# Design review of a minibinder against a PEP-utilising enzyme mobile domain-containing protein

The binder covered a largely hydrophobic patch on its target, a PEP-utilising enzyme mobile domain-containing protein. Target helices supplied valine, isoleucine, leucine and methionine side chains, along with a histidine and a glutamate, while loops added a proline, threonines and a lysine. All structures and binding effects described here were predicted by computation, and none was measured experimentally.

Target sequence: MTERKILSGIAASQGTTQGRARILNSGDDTKNFSNGDILVAVLTDPTMVGAMIKTAAIITDIGGITSHPAILSREMGIPCVVNTKDATAIIKNGDLIKVDGTKGEVYVLD

Starting binder, 89 residues: SRREREVIRALRIINRLFADDPEMSRVTREFRRHGVRMARHFPRLAQEWLDQFIEALSRNDRALARTLAEEAGRAAEEAARTGRGGDDQ

Binder helix 1 made most of the starting contacts. Its Ala10, Ile13, Ile14, Leu17 and Phe18 lay across the hydrophobic patch, and its Arg16 formed a salt bridge with target Glu75. From helix 3, Ile54 rested on target Ile53 and Glu55 paired with target Lys31. Each round edited the parent sequence, meaning the best design up to that point.

Round 1. Leu17Ala and Phe18Trp, both in helix 1, gave a far stronger predicted binder than the parent sequence. Leu17 had rested on target Pro46 and Val49, whereas Ala17 hydrogen-bonded through its backbone to target His68, which lost its bond to binder Asp20. Trp18 kept the contact with target Pro46, bonded to that residue's backbone and reached Thr47. Binder Leu57 and Asn60 also gained contacts with target Val49 and Thr47, respectively. A small residue beside a larger ring may have seated the helix better, although neither edit was made alone. Both were carried forward.

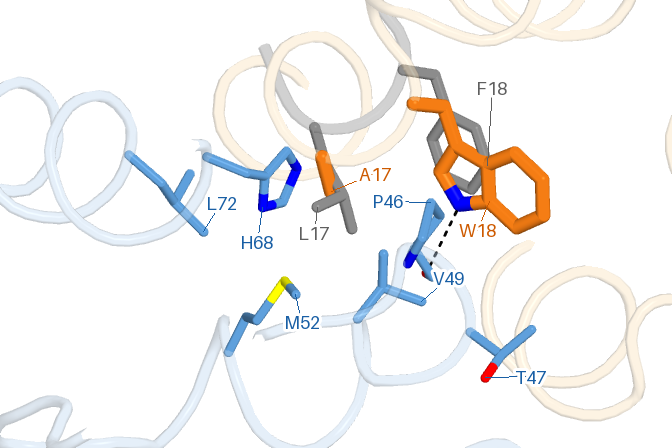
Leu17Ala and Phe18Trp, with old side chains in gray, new ones in orange and target residues, including Pro46, Thr47 and His68, in blue. Dashes in these pictures mark polar contacts in a single prediction; only those that persist from model to model count as bonds in the text.

Round 2. With Ile54Ala in helix 3, predicted binding was severely impaired. Isoleucine had leaned on target Ile53, while alanine only grazed target Val49. The hydrogen bond from binder Arg9 to the target Ile53 backbone disappeared, as did the salt bridge from binder Glu55 to target Lys31, suggesting that bulk here supported neighbouring contacts. The edit was dropped.

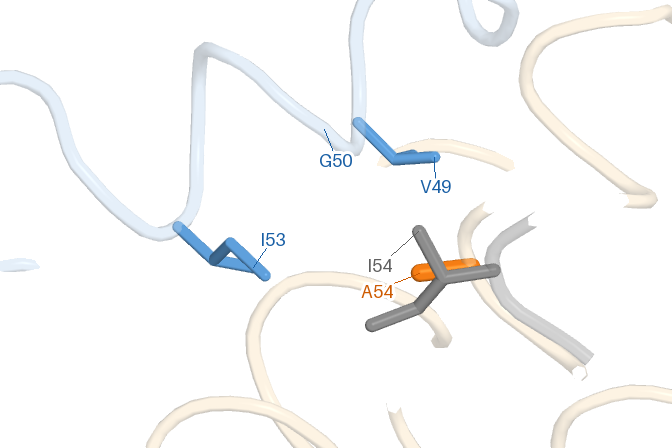
Ile54Ala beside target Val49, Gly50 and Ile53.

Round 3. Trp18Tyr and Ala63Glu yielded a binder expected to grip the target far less firmly than the parent sequence. Tyrosine kept both the packing and the backbone hydrogen bond at target Pro46, but touched Val49 in place of Thr47. Binder position 63, in helix 4, had no lasting target contact in either form. The smaller ring may have covered the target loop less well, though the new charge could also have mattered. Neither edit was kept.

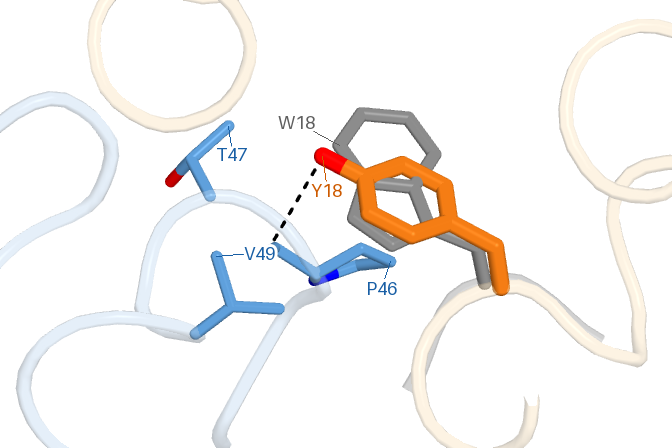
Trp18Tyr with target Pro46, Thr47 and Val49.

Round 4. Versus the parent sequence, the Ala17Phe variant was predicted to be much the weaker binder. Alanine had held its backbone within hydrogen-bonding distance of target His68, whereas the variant could not be placed reliably on the target. A phenyl ring was probably too large for such a close approach. Ala17 stayed.

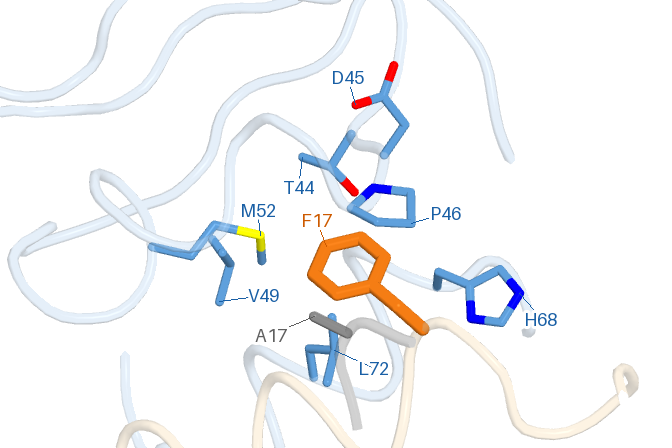
Ala17Phe with target residues including Pro46, Val49, Met52 and His68.

Round 5. Ile54Val and Glu55Asp left computed binding essentially unchanged. Valine traded isoleucine's packing against target Ile53 for light contact with Val49, Gly50 and Ile53, and aspartate preserved the salt bridge to target Lys31. Both edits shortened a helix 3 side chain while retaining its chemistry, which may explain the tolerance. The parent sequence was retained.

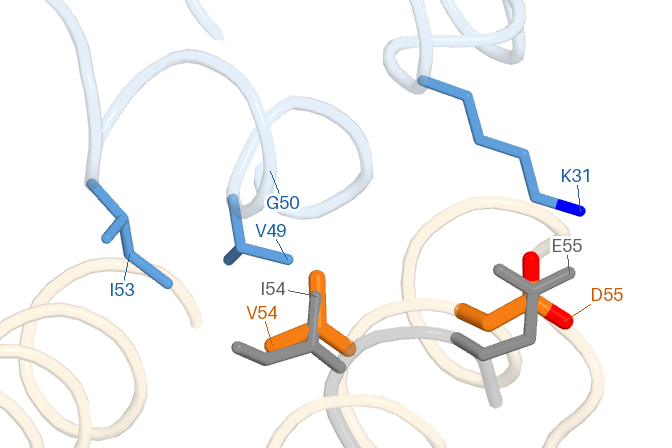
Ile54Val and Glu55Asp near target Lys31, Val49, Gly50 and Ile53.

Round 6. Ala10Gln, Ile14Gln and Leu57Val produced a far looser predicted grip. In the parent sequence, Ala10 had met target Ile53, Ile14 had met Val49 and Ile53, and Leu57 had met Val49. No dependable arrangement emerged for the variant. Burying polar amides against these aliphatic side chains was a plausible cost, but it could not be separated from the shortening of Leu57. All three edits were discarded.

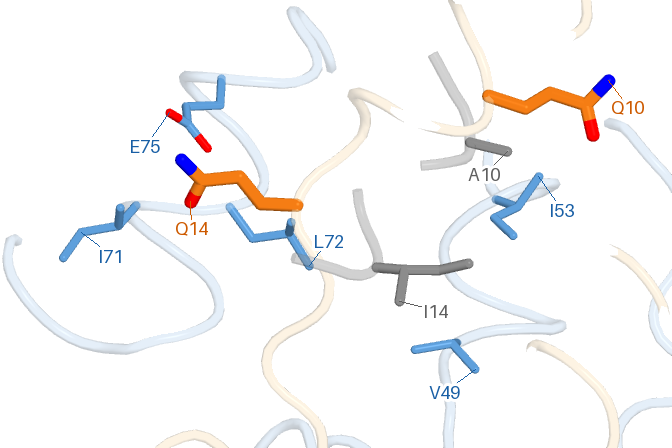
Ile14Gln and Ala10Gln, with the variant laid onto the parent's pose, near target residues including Val49, Ile53 and Leu72.

Round 7. The variant carrying Arg16Ala, Glu55Lys and Arg59Asp was modelled as a weaker binder than the parent sequence. Arg16 had lain against target Leu72 and formed a salt bridge with Glu75, and alanine scarcely reached either. Lys55 gave up the pairing with target Lys31. Asp59 removed a positive charge from near that lysine but formed no stable contact. The lost salt bridges probably outweighed any relief of repulsion, and the edits were set aside.

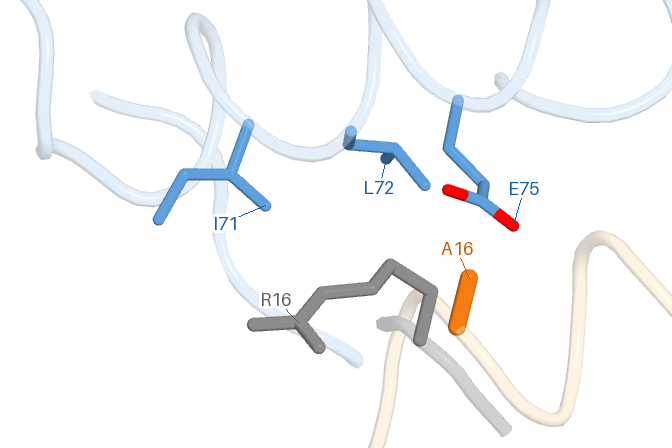
Arg16Ala opposite target Ile71, Leu72 and Glu75.

Round 8. Arg9Phe, Leu57Phe and Ser58Leu greatly impaired predicted binding. Phe9 met target Met76 in place of arginine's bond to the Ile53 backbone. Phe57 added target Pro46 to the existing Val49 contact, and Leu58 pressed on target Thr47, which serine had only brushed. The binder shifted: its Ile13 moved from target Ile53 and Met76 to Pro46, Val49 and Leu72, and its Ile14 left target Val49. The added hydrophobic bulk seemed to have displaced helix 1 from a better fit. None of the edits was kept.

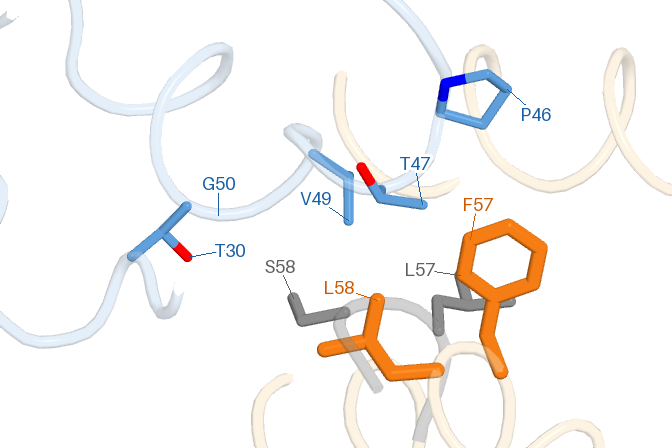
Ser58Leu and Leu57Phe with target residues including Pro46, Thr47 and Val49.

Round 9. Ile14Leu, Glu55Pro and Arg59Ser yielded a binder computed to hold the target far less firmly. Ile14 had covered target Val49 and Ile53, while binder Glu55 and Arg59 had sat near target Lys31. The variant's placement was too uncertain for new contacts to be assigned. Proline may have disrupted helix 3 while removing the acid, and leucine's different branching may have fitted poorly. The parent sequence stood.

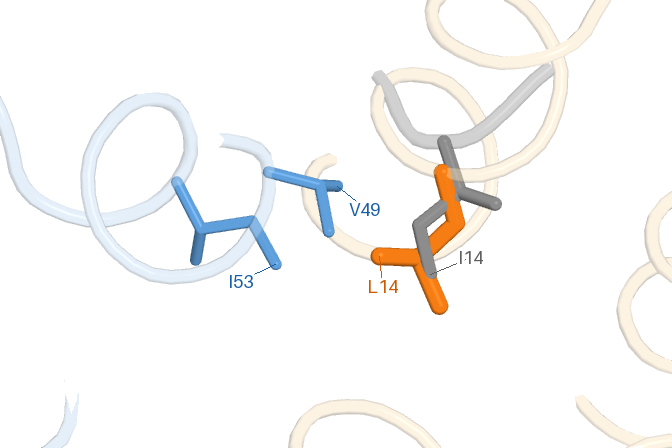
Ile14Leu beside target Val49 and Ile53.

Round 10. Versus the parent sequence, the Asn15Ser variant was predicted to be the stronger binder. Neither side chain at this helix 1 position touched the target consistently, so the contacts did not explain the gain. Ser15 was carried forward.

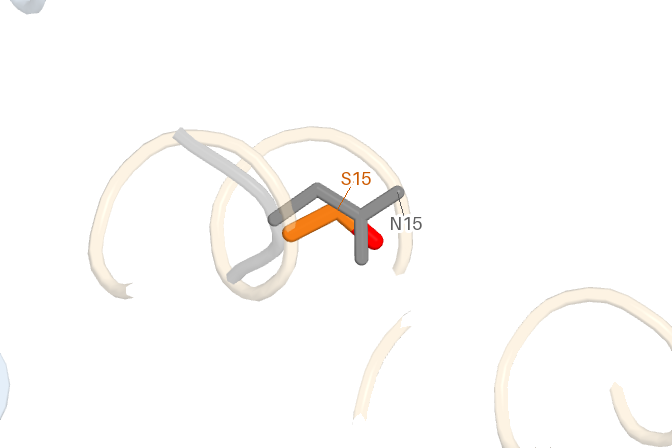
Asn15Ser, with no target residue close enough to be drawn.

Round 11. With Leu57Asn, modelled binding was badly impaired. Leucine had reached from helix 3 to target Val49, and the variant had no well-defined position on the target. Asparagine is similar in size but polar, so this single edit pointed to a need for hydrophobic character here. Leu57 stayed.

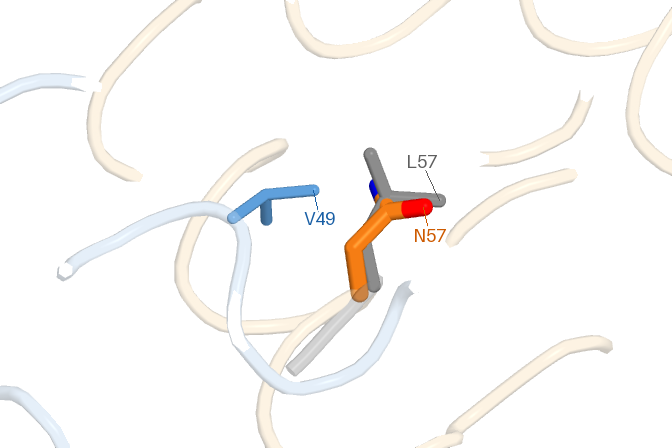
Leu57Asn next to target Val49.

Round 12. Phe42Asp, Ile54Val and Thr67Arg gave a firmer predicted grip than the parent sequence. Val54 again replaced packing on target Ile53 with glancing contacts at Val49, Gly50 and Ile53. Binder positions 42, in a loop, and 67, in helix 4, made no persistent target contact before or after. The contacts offered no explanation, and no one edit could be credited. All three were carried forward.

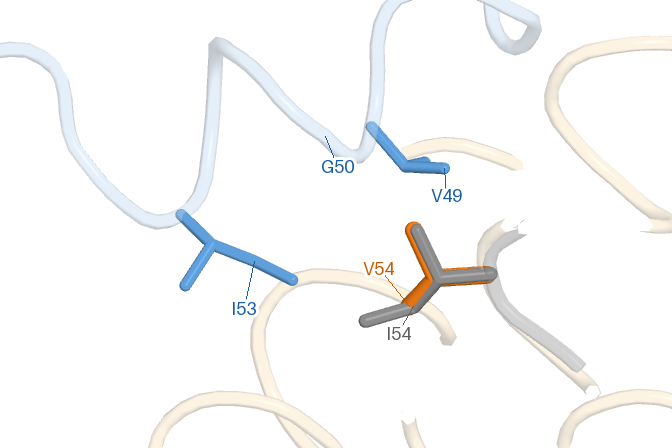
Ile54Val with target Val49, Gly50 and Ile53.

Round 13. The combination of Trp18Ile, Ser58Gln and Asn60Tyr was expected to bind far more weakly than the parent sequence. Ile18 still touched target Pro46 but lost the backbone hydrogen bond and the Thr47 contact. Gln58 went beyond serine's faint contacts, bonding to target Thr30 and the Gly50 backbone and resting on Thr47, while Tyr60 covered target Pro46 as well as Thr47. However, binder Leu57 left target Val49, and binder Arg12 lost the bond it had by then formed with the target Glu75 backbone. The new contacts apparently did not repay these losses, and the edits were dropped.

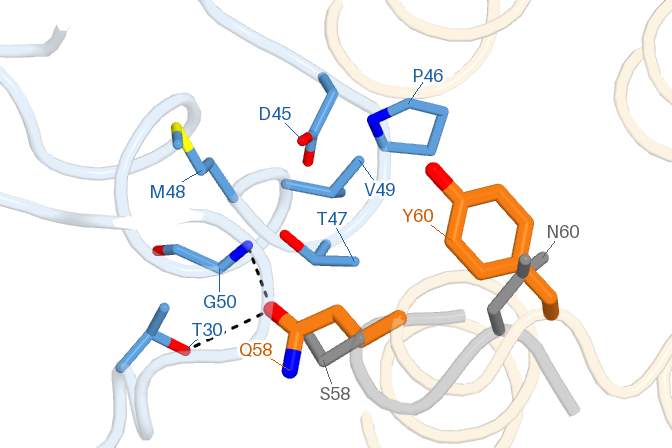
Ser58Gln and Asn60Tyr with target residues including Thr30, Pro46, Thr47 and Gly50.

Round 14. Arg12Ala and Glu55Phe sharply impaired computed binding. Alanine could not reproduce arginine's hydrogen bond from helix 1 to the target Glu75 backbone. Glu55 had been only marginally in contact with target Lys31 in this parent, and phenylalanine found no regular partner. The lost hydrogen bond was the more visible change, but either edit could have contributed. Neither was kept.

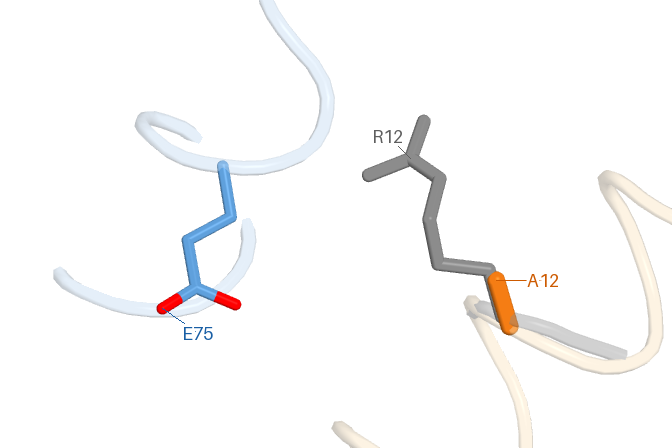
Arg12Ala near target Glu75.

Round 15. Trp18Tyr, this time alone, yielded a binder predicted to grip less firmly than the parent sequence. As in round 3, tyrosine maintained the packing and hydrogen bond at target Pro46 but exchanged Thr47 for Val49. Since the bond survived, tryptophan's advantage probably came from the way its broader ring spanned the loop. Trp18 stayed.

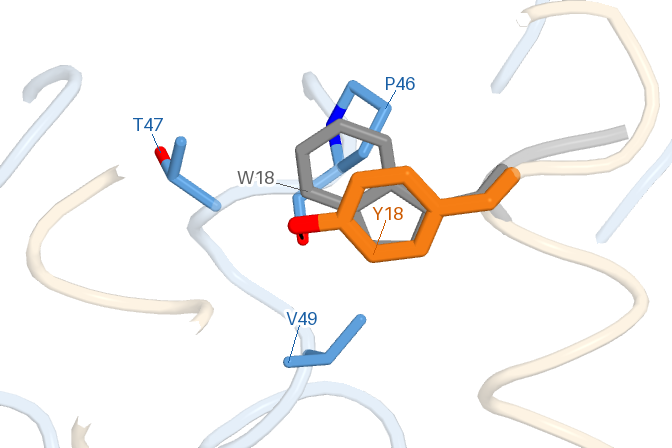
Trp18Tyr beside target Pro46, Thr47 and Val49.

Round 16. Versus the parent sequence, Ala17His gave a much weaker predicted binder. Histidine retained alanine's contact with target Met52 and its backbone bond to His68. It also bonded to the backbones of target Asp45 and Pro46 and lay against Pro46 and Val49. Yet binder Trp18 and Asn60 both lost target Thr47, and binder Arg12 lost its bond to target Glu75. As suspected for phenylalanine, a large side chain here seemed to prevent close seating. The edit was discarded.

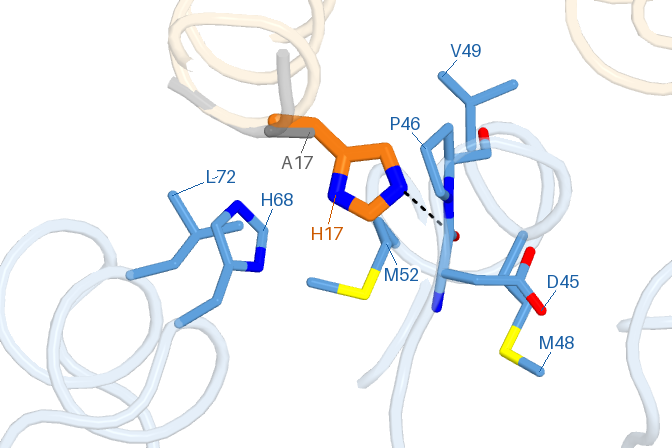
Ala17His among target residues including Asp45, Pro46, Val49, Met52 and His68.

Round 17. With Arg2Ala, Ala10Gly and Asp87Gly, predicted binding was impaired. Ala10 had fitted against target Ile53, which glycine hardly reached. Binder positions 2 and 87, near the chain ends, had no sustained target contact in either form. Removing the methyl group may have cost both packing and helix stability, though that edit was not isolated. The parent sequence was retained.

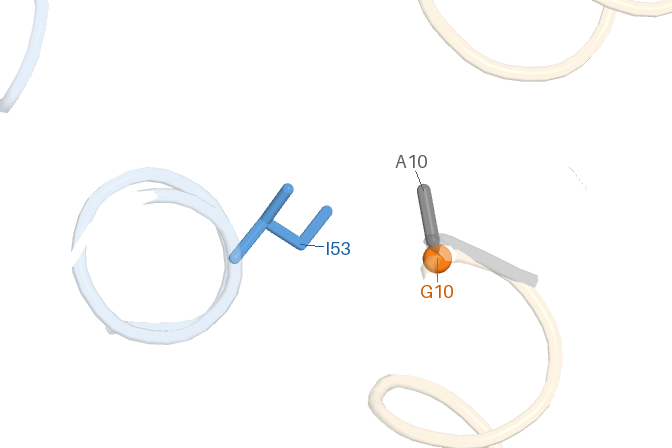
Ala10Gly next to target Ile53.

The best design overall came from round 12 and was predicted to bind far better than the start, with a confidently modelled interface. It carried Asn15Ser, Leu17Ala, Phe18Trp, Phe42Asp, Ile54Val and Thr67Arg.

Final sequence: SRREREVIRALRIISRAWADDPEMSRVTREFRRHGVRMARHDPRLAQEWLDQFVEALSRNDRALARRLAEEAGRAAEEAARTGRGGDDQ

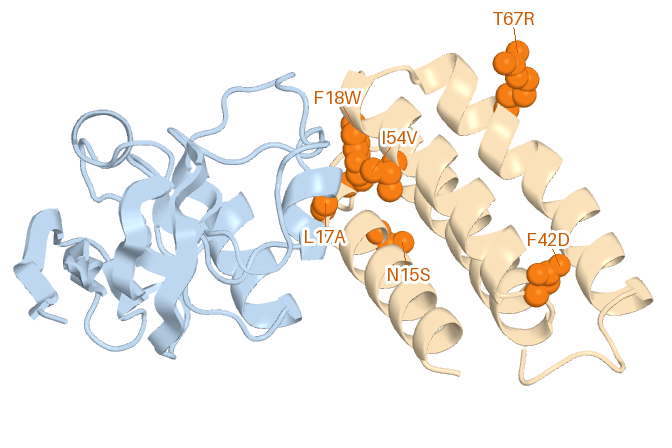
The whole final complex, with the target in pale blue, the binder in pale orange and side chains that differ from the start as orange spheres.

The predictions favored a closely seated helix 1, with Ala10, Ile13 and Ile14 forming a nonpolar face over target Val49, Met52, Ile53 and Met76. Single edits most clearly supported a small residue at binder position 17, beside target Met52 and His68, and tryptophan at position 18, across target Pro46 and Thr47. Binder Arg9 bonded to the target Ile53 backbone, and binder Arg12 and Arg16 engaged target Glu75. Keeping these arginines appeared preferable, although each was changed only alongside other edits.

On helix 3, the predictions favored hydrophobic Leu57 against target Val49 and either isoleucine or valine at binder position 54, with Asn60 in the following loop resting on target Thr47. They disfavored rings at binder position 17, smaller replacements for Trp18, alanine at 54 and a polar residue at 57. Combined edits also cautioned against polar groups at 10 and 14, proline within helix 3 and extra bulk around 57 to 60. Variants that gained local contacts while disturbing established ones were predicted to bind more weakly.